Interviewer: An arginine sits amid this site on a DinB family protein from Paenibacillus, reached by both the first and fourth helices of an 88-residue minibinder.

The target: MDLIQRKLWNENHKKLTQTILDPAKHQNAVELFLQQHRLLHSSRMSHSPSATLEDELVKDLQEETFRQYPVTAPDTKNSIIWHMWHMTRIEDMTMSVLVNNDVQVLHSGQWNKKLHIDDVHSGNEMTEAEIANLSSTLDIDSLFAYRIEVGRNTREIISRLLPGDFKQKVEAARIHELKEQYAVKEEAAWLLEYWGNKTIAGLVLMPATRHIFLHLNKSIRLKHKIQKSTL

The starting binder: MEDIEITEELIKDKEKLEFLTMMFYANVDDEEIQKKIVKEEFKVLEKRSKYNKLAKEYLEKLKKLKLPVDIAFAVYQFIDIVDIEFEK

Co-folded model of the target and the binder:
Amino acid sequence: MDLIQRKLWNENHKKLTQTILDPAKHQNAVELFLQQHRLLHSSRMSHSPSATLEDELVKDLQEETFRQYPVTAPDTKNSIIWHMWHMTRIEDMTMSVLVNNDVQVLHSGQWNKKLHIDDVHSGNEMTEAEIANLSSTLDIDSLFAYRIEVGRNTREIISRLLPGDFKQKVEAARIHELKEQYAVKEEAAWLLEYWGNKTIAGLVLMPATRHIFLHLNKSIRLKHKIQKSTL
Amino acid sequence: MEDIEITEELIKDKEKLEFLTMMFYANVDDEEIQKKIVKEEFKVLEKRSKYNKLAKEYLEKLKKLKLPVDIAFAVYQFIDIVDIEFEK
């Protein structure tokens, strides 16, 4: 995403931030969220007529680039496939369980089986050996399909929220549910404490949007550097 | 745009600013926490401004802003410029 496109996305995210807690502006906040979120998933997820930020990442992406671990960058060692899995896991568990009090898409669709992995957590605090194994074994086609289902689920959840719902605190019982599901590694327990002190709006503004935007743009930079732009 | 020196130290400070700004948005309901986060963002830019012209420019921009959300937006502009230059 170029600097102009990043500025436009950030301007709209600022507008969302300014409206999301005001029940009188509820429908405007939902519409702004759906606009921001559409760019963070495949154009196939929302049937977008124009390319998204995920489409930009996937364009000309070679499998060996996608799986490469470690990568040589000062800000991350993790493979592009890890970044995509990680951001998807966080969107699914925060939106499905913490926002909607429902089963994760991961579990209802048996996606861990389709993805060829046993890990059900967020990816925070993974060892180098664990990241290397995930980077080499994760099923790429299943990851893209899983992301489509997560993105659609998130849009359904947020569209059904009522005025005042964005202001609500995350319920402690829902944090406990994630812990019971092993959704976060024990070493990453700080993440459950962090989410437990947030509102629904906070989860929408960070895990469901800005967090994904960060990982996608970082991944696009990694793709360009690894695949060596010829000119 | 003028040439911007991209160092490992600049990238580490940009990563810290990314984390702080994500925390800013996650705390949309708590103005006092958002104000503390903005104060930490100022400290990062004050340190970096001694070595980097873009950081100095943005520090002066932030000083003119009143609303925490406007400051967070300006910090994202700084982050995005550094990211684009880092890719070059």
């Amino acid at each position: 995403m170029d600097l102009i496109q990043r500025k436009l996305w950030n301007e709209n995210h600022k507008k969302l931030t300014q409206t999301i807690l005001d029940p009188a502006k509820h429908q405007n906040a939902v519409e702004l969220f759906l606009q921001q979120h559409r760019l963070l998933h495949s154009s196939r997820m929302s049937h977008s007529p124009s390319a998204t930020l995920e489409d930009e990442l996937v364009k000309d992406l070679q499998e060996e680039t996608f799986r490469q671990y470690p990568v040589t960058a000062p800000d991350t060692k993790n493979s592009i496939i890890w970044h995509m899995w990680h951001m998807t896991r966080i969107e699914d568990m925060t939106m499905s369980v913490l926002v909607n009090n429902d089963v994760q898409v991961l579990h209802s669709g048996q996606w861990n089986k389709k993805l060829h992995i046993d890990d059900v957590h967020s990816g925070n605090e993974m060892t180098e050996a664990e990241i290397a194994n995930l980077s080499s074994t994760l099923d790429i086609d299943s990851l893209f399909a899983y992301r489509i289902e997560v993105g659609r689920n998130t849009r359904e959840i947020i569209s059904r929220l009522l005025p005042g719902d964005f202001k609500q605190k995350v319920e402690a019982a829902r944090i406990h549910e994630l812990k019971e599901q092993y959704a976060v590694k024990e070493e990453a327990a700080w993440l459950l404490e962090y989410w437990g002190n947030k509102t629904i709006a906070g989860l929408v503004l960070m895990p469901a949007t800005r967090h994904i935007f960060l990982h996608l743009n970082k991944s696009i930079r990694l793709k360009h550097k690894i695949q060596k732009s010829t000119l | 745009m003028e040439d911007i020196e991209i160092t490992e130290e600049l990238i580490k400070d940009k990563e810290k600013l990314e984390f702080l700004t994500m925390m800013f948005y996650a705390n949309v309901d708590d103005e006092e926490i958002q104000k503390k986060i903005v104060k930490e963002e100022f400290k990062v830019l004050e340190k970096r401004s001694k070595y980097n012209k873009l950081a100095k420019e943005y520090l002066e921009k932030l000083k003119k802003l009143k609303l925490p959300v406007d400051i967070a937006f300006a910090v994202y502009q700084f982050i995005d410029i550094v990211d684009i230059e880092f890719e070059k």

What surrounds that arginine?

Designer: Target Arg210 lies near hydrophobic Met206 and Leu214, on a largely helical surface rich in positive charge. Every structure and effect here is a computer prediction, unconfirmed by experiment.

Interviewer: What happens with binder threonine 21 to serine and phenylalanine 86 to methionine?

Designer: The variant is predicted to bind more tightly, and both mutations carry forward. In the first helix, Ser21 hydrogen-bonds to target Arg210, where threonine had no steady contact. In the fourth, flexible Met86 keeps the packing on target Pro74 and Arg221 and adds Asp75, though a backbone hydrogen bond to Lys225 goes. Either mutation could be responsible.

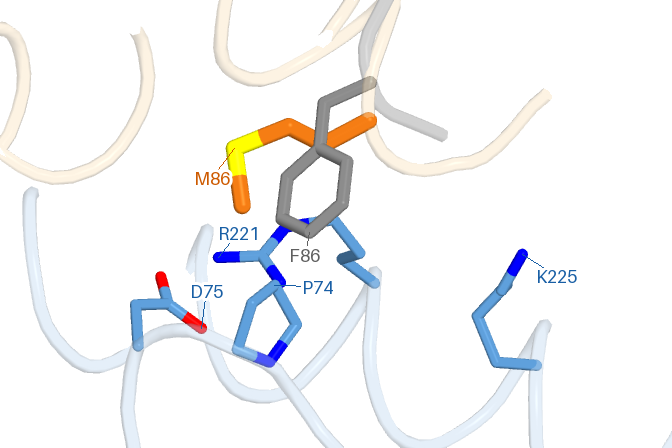
Phenylalanine 86 to methionine near target Pro74, Asp75, Arg221 and Lys225, with the old side chain gray, the new orange and the target blue. Dashes in these pictures mark polar contacts in a single prediction; the text counts only contacts that most of the models share.

Interviewer: Valine 69 to isoleucine, with methionine 86 to arginine?

Designer: That is predicted to be neutral, so the running best stays. Ile69 still touches target Lys14, trading Gln18 for Thr17. Arg86 forms a salt bridge with target Asp75 but sits near Arg221, so attraction and repulsion may cancel.

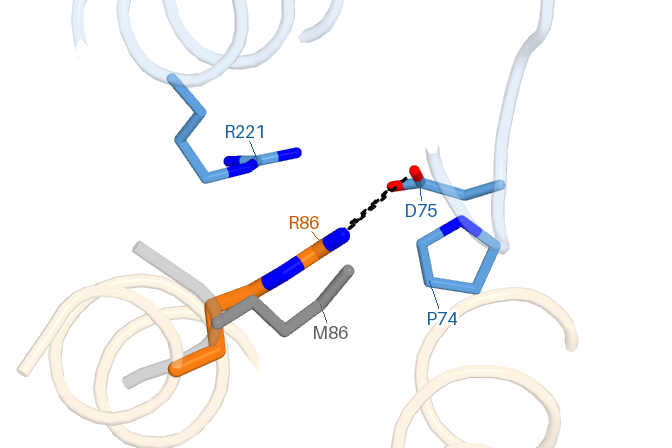
Methionine 86 to arginine beside target Pro74, Asp75 and Arg221.

Interviewer: Methionine 1 to tryptophan and aspartate 80 to glutamate?

Designer: Computed binding goes down. The binder's first residue loses its faint touch on target Leu3. Glu80 still rests against target Arg6 but lacks aspartate's salt bridge to it and hydrogen bond to Asn10. The charge is unchanged, so the extra length probably misplaces the carboxylate.

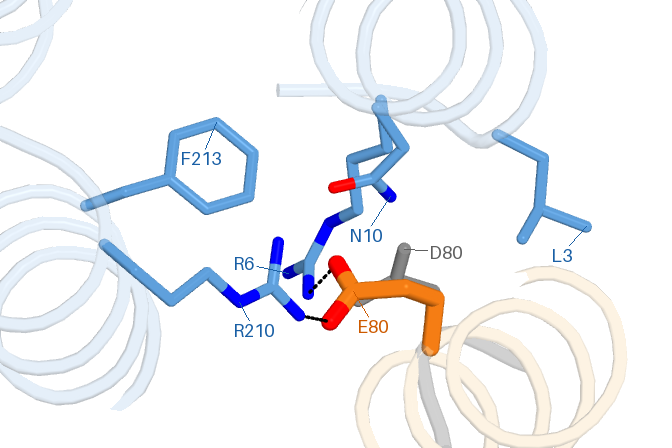
Aspartate 80 to glutamate, with target Arg6, Asn10 and their neighbors.

Interviewer: Phenylalanine 73 to histidine, plus glutamate 87 to leucine?

Designer: This variant comes out behind in the prediction. His73 stays on target Asn10, Glu11 and Lys14 but loses Lys7. Near the binder's end, Leu87 still meets target Arg221 and His224 but cannot hydrogen-bond to the histidine as glutamate did. Either loss could matter.

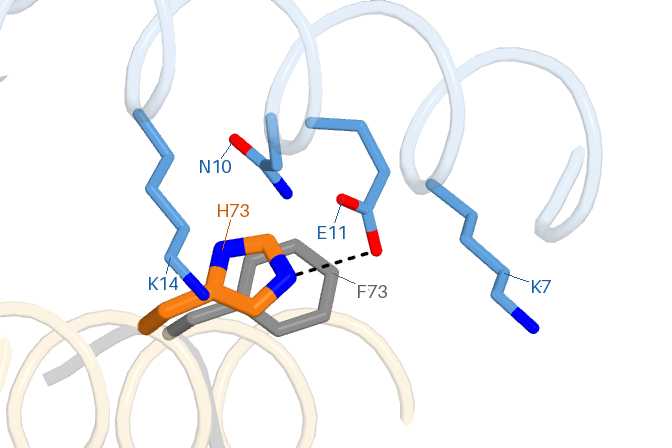
Phenylalanine 73 to histidine against target Lys7, Asn10, Glu11 and Lys14.

Interviewer: Methionine 22 to phenylalanine and phenylalanine 73 to leucine?

Designer: Predicted binding is about the same, and neither is kept. Phe22 covers methionine's patch of target Met206, His211 and Leu214, and adds Arg210. Leu73 gives up target Lys7 just as histidine did, so that contact seems dispensable, unless Phe22 compensates.

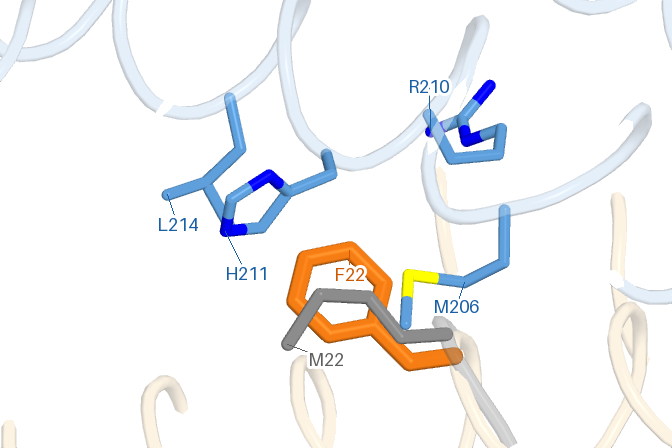
Methionine 22 to phenylalanine among target Met206, Arg210, His211 and Leu214.

Interviewer: Glutamate 15 to tyrosine with valine 28 to leucine?

Designer: The pair is predicted to be strongly deleterious. Tyr15 removes a like-charge pairing with target Asp75 and hydrogen-bonds to the backbone there and at Pro74. In a binder loop, Leu28 touches target Ala201 and Leu205, as valine did. Those contacts don't explain the drop, though added bulk may shift the first helix, which loses its hydrogen bond to target Arg210.

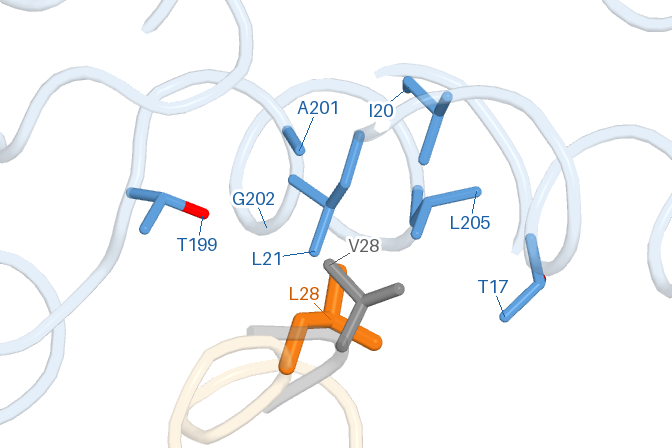
Valine 28 to leucine near target Leu21, Ala201 and Leu205.

Interviewer: Lysine 14 to glutamate and methionine 86 to tyrosine, both on the binder?

Designer: It is predicted to bind more weakly. Tyr86 keeps methionine's partners. Reversing the charge at binder position 14 removes a repulsion from target Arg221 but also the salt bridge with Asp75, plausibly the greater cost.

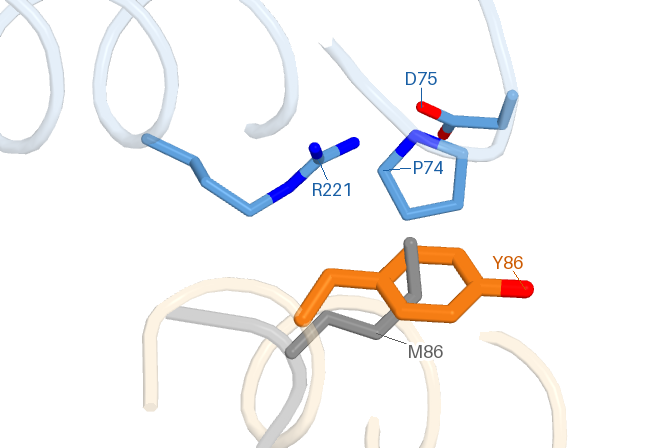
Methionine 86 to tyrosine beside target Pro74, Asp75 and Arg221.

Interviewer: Glutamate 18 to tryptophan and methionine 22 to tyrosine?

Designer: These are predicted to impair binding. Trp18 keeps target Leu214 and reaches Met206, while Tyr22 leaves His211 and Leu214 for Tyr194, retaining Met206. Two large rings a helical turn apart may crowd this patch.

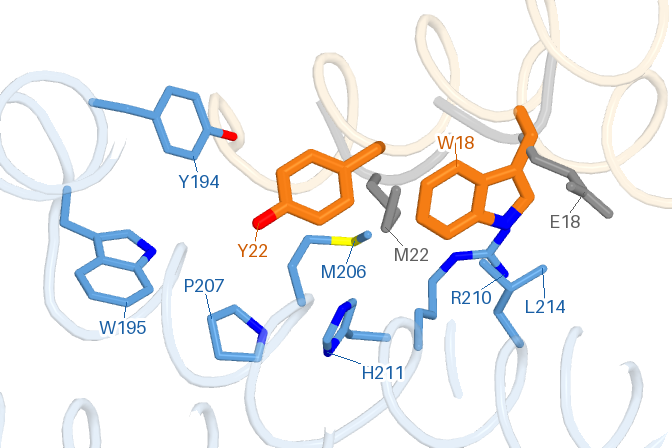
Glutamate 18 to tryptophan and methionine 22 to tyrosine around target Tyr194, Met206, His211 and Leu214.

Interviewer: Tyrosine 76 to valine, with glutamate 87 to leucine?

Designer: Computed binding falls sharply, and no reliable bound arrangement emerges. Tyr76 only grazed target Asn10 and Arg210, while Glu87 hydrogen-bonded to His224. Leu87 appeared earlier with a milder loss, which casts suspicion on valine, a poor helix former with nothing polar to offer an arginine.

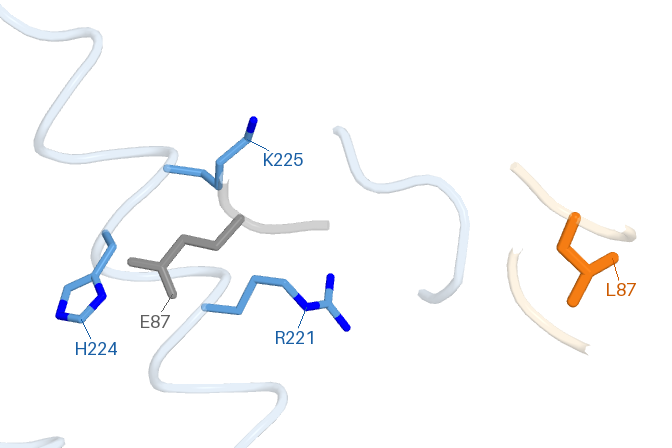
Glutamate 87 to leucine, overlaid on the running best's pose near target Arg221, His224 and Lys225.

Interviewer: Aspartate 29 to lysine and aspartate 70 to tryptophan?

Designer: The variant comes out far behind in the prediction, with its placement uncertain. Asp29, in the binder's loop, paired with target Lys169, and Asp70, in the fourth helix, with target Lys14. Neither replacement can make those salt bridges, and Lys29 would presumably be repelled.

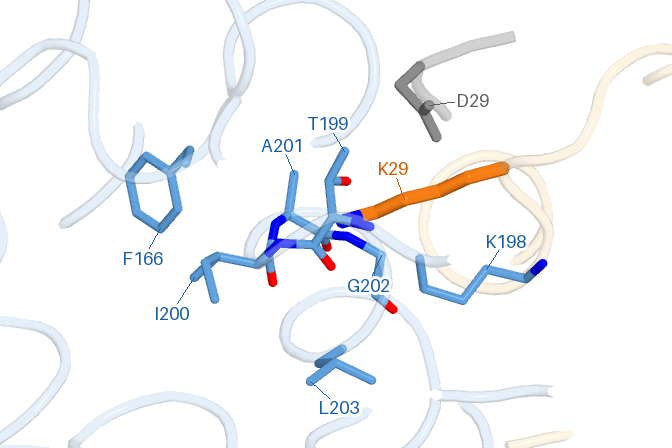
Aspartate 29 to lysine, overlaid on the running best's pose near target Lys198, Thr199 and Ala201.

Interviewer: Glutamate 18 to arginine and isoleucine 79 to valine?

Designer: Much weaker binding is predicted. Arg18 still lies on target Leu214 but brings positive charge close to Lys218, a likely penalty. Val79 loses isoleucine's marginal contact with target Arg210.

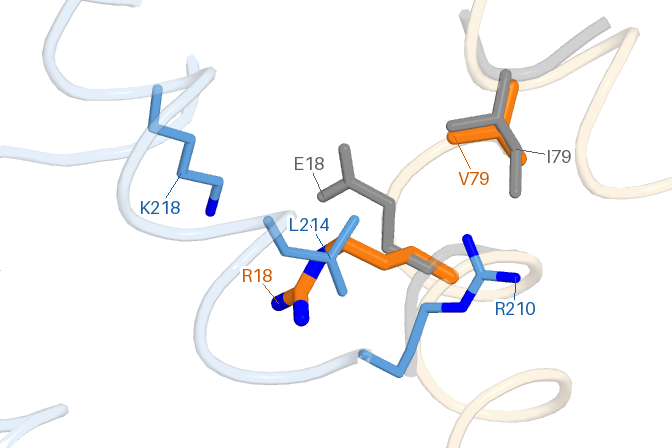
Glutamate 18 to arginine and isoleucine 79 to valine near target Arg210, Leu214 and Lys218.

Interviewer: Binder lysine 14 to arginine and asparagine 27 to isoleucine?

Designer: Together they are predicted to impair binding severely. Arg14 retains the charge yet loses the salt bridge to target Asp75, merely brushing Leu214. At the end of the first helix, nonpolar Ile27 cannot replace asparagine's hydrogen bond to target Lys198. Both losses may contribute.

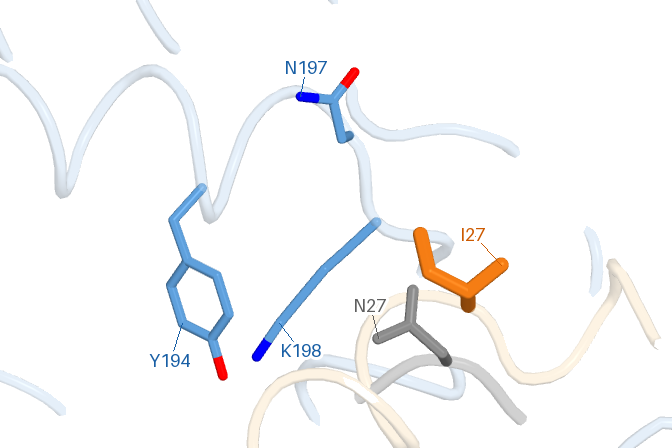
Asparagine 27 to isoleucine near target Tyr194, Asn197 and Lys198.

Interviewer: Aspartate 70 to tryptophan, now with phenylalanine 73 to threonine?

Designer: Computed binding hardly moves, so the running best stands. Trp70 lies against target Lys14 in place of the salt bridge, and the smaller Thr73 keeps Asn10 and Lys14. Since tryptophan is tolerated here, Lys29 looks the likelier cause of the earlier collapse.

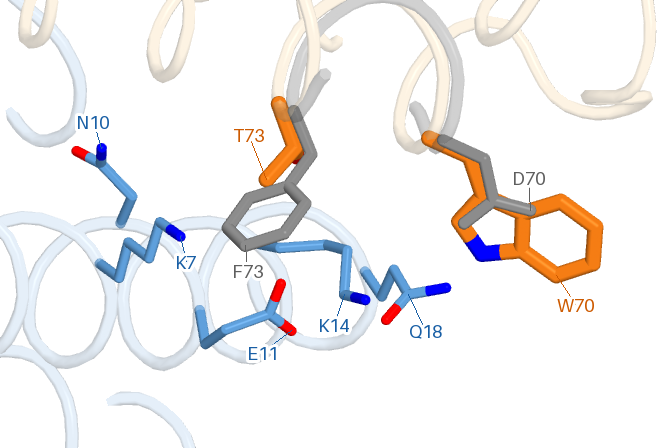
Aspartate 70 to tryptophan and phenylalanine 73 to threonine around target Asn10, Lys14 and Gln18.

Interviewer: Asparagine 27 to glutamine and tyrosine 76 to aspartate?

Designer: The pair is predicted to improve binding and joins the running best. Gln27 preserves the hydrogen bond to target Lys198. Asp76 turns tyrosine's glancing contact into a salt bridge with target Arg210. That charge pairing is an appealing explanation, though neither mutation appears alone.

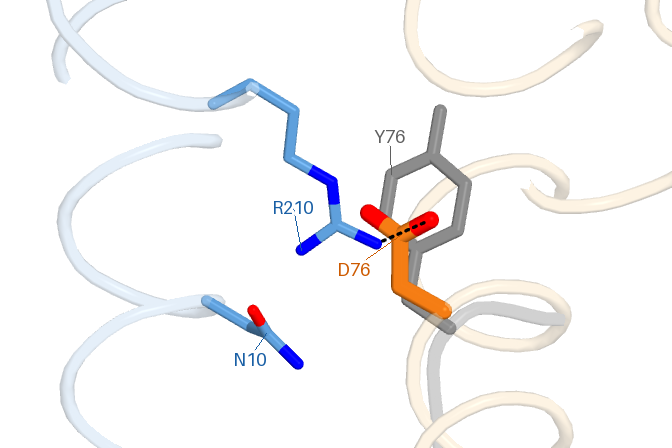
Tyrosine 76 to aspartate beside target Asn10 and Arg210.

Interviewer: Aspartate 29 to glutamate and aspartate 80 to tyrosine?

Designer: Computed binding goes down steeply. Glu29 hydrogen-bonds to target Thr199 but loses the salt bridge to Lys169. Tyr80 leans on target Leu3 and Arg6, giving up the Arg6 salt bridge and Asn10 hydrogen bond. Both positions seem to suit a short acid.

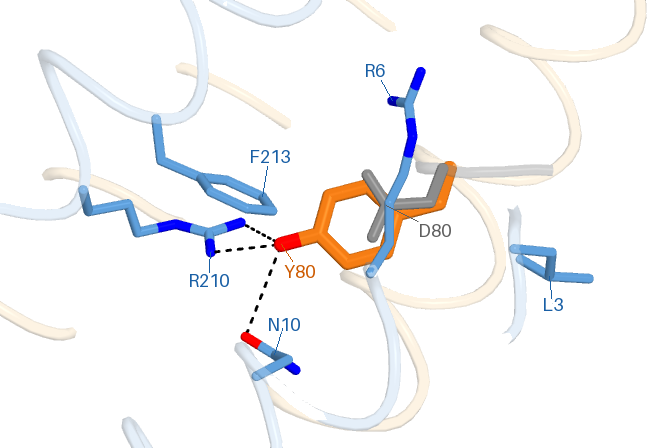
Aspartate 80 to tyrosine near target Leu3, Arg6 and Asn10.

Interviewer: Glutamate 18 to tyrosine and aspartate 76 to tyrosine?

Designer: This variant is predicted to bind far more weakly. Tyr18 keeps target Leu214 but loses the salt bridge that Glu18 makes with Lys218 in the running best. Tyr76 offers target Arg210 a hydrogen bond in place of a salt bridge. Removing both acids probably weakens attraction to this basic surface.

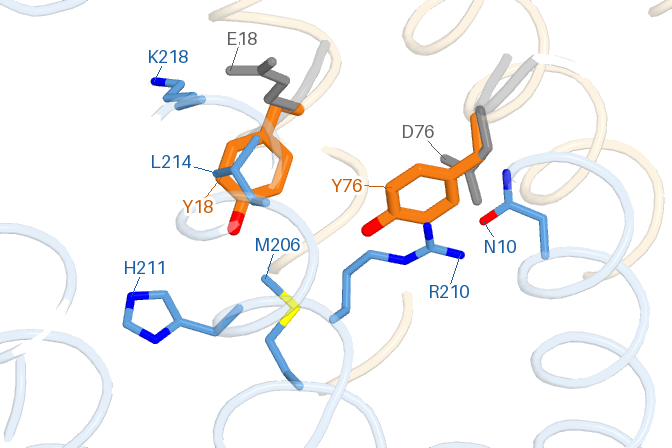
Glutamate 18 to tyrosine and aspartate 76 to tyrosine around target Arg210, Leu214 and Lys218.

Interviewer: Which design comes out best overall?

Designer: The one carrying Ser21, Gln27, Asp76 and Met86, which is predicted to bind more tightly than the start, with a confidently modelled interface.

Its sequence: MEDIEITEELIKDKEKLEFLSMMFYAQVDDEEIQKKIVKEEFKVLEKRSKYNKLAKEYLEKLKKLKLPVDIAFAVDQFIDIVDIEMEK

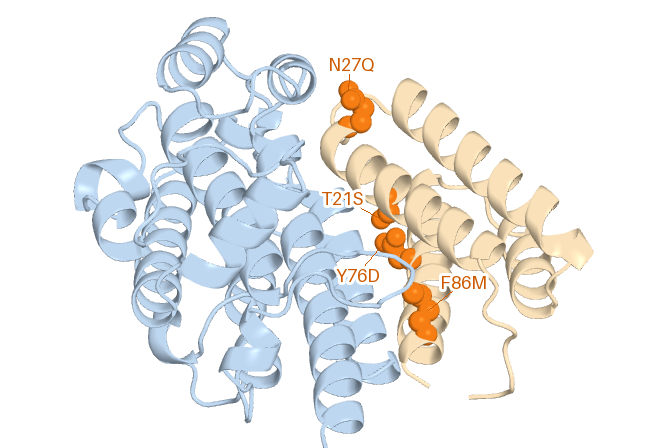
The final complex, with the target pale blue, the binder pale orange and side chains that differ from the start as orange spheres.

Interviewer: What does this target want from a binder?

Designer: The predictions favor acids facing its positive charges: binder Asp76 at target Arg210, Asp80 at Arg6, Asp29 at Lys169 and Glu18 at Lys218. They also favor binder Lys14 opposite target Asp75, and hydrogen-bonding side chains at binder positions 21, 27 and 87. Hydrophobic packing comes from binder Met22 on target Met206 and Leu214, Val28 on Ala201 and Leu205, and Met86 on Pro74, while binder positions 69, 70 and 73 show some latitude.

Because mutations come in pairs, individual preferences remain inferences. Still, the predictions argue against positive charge at binder positions 18 and 29, large rings at 18, valine at 76, and lengthening the aspartates at 29 and 80, even with their charge preserved.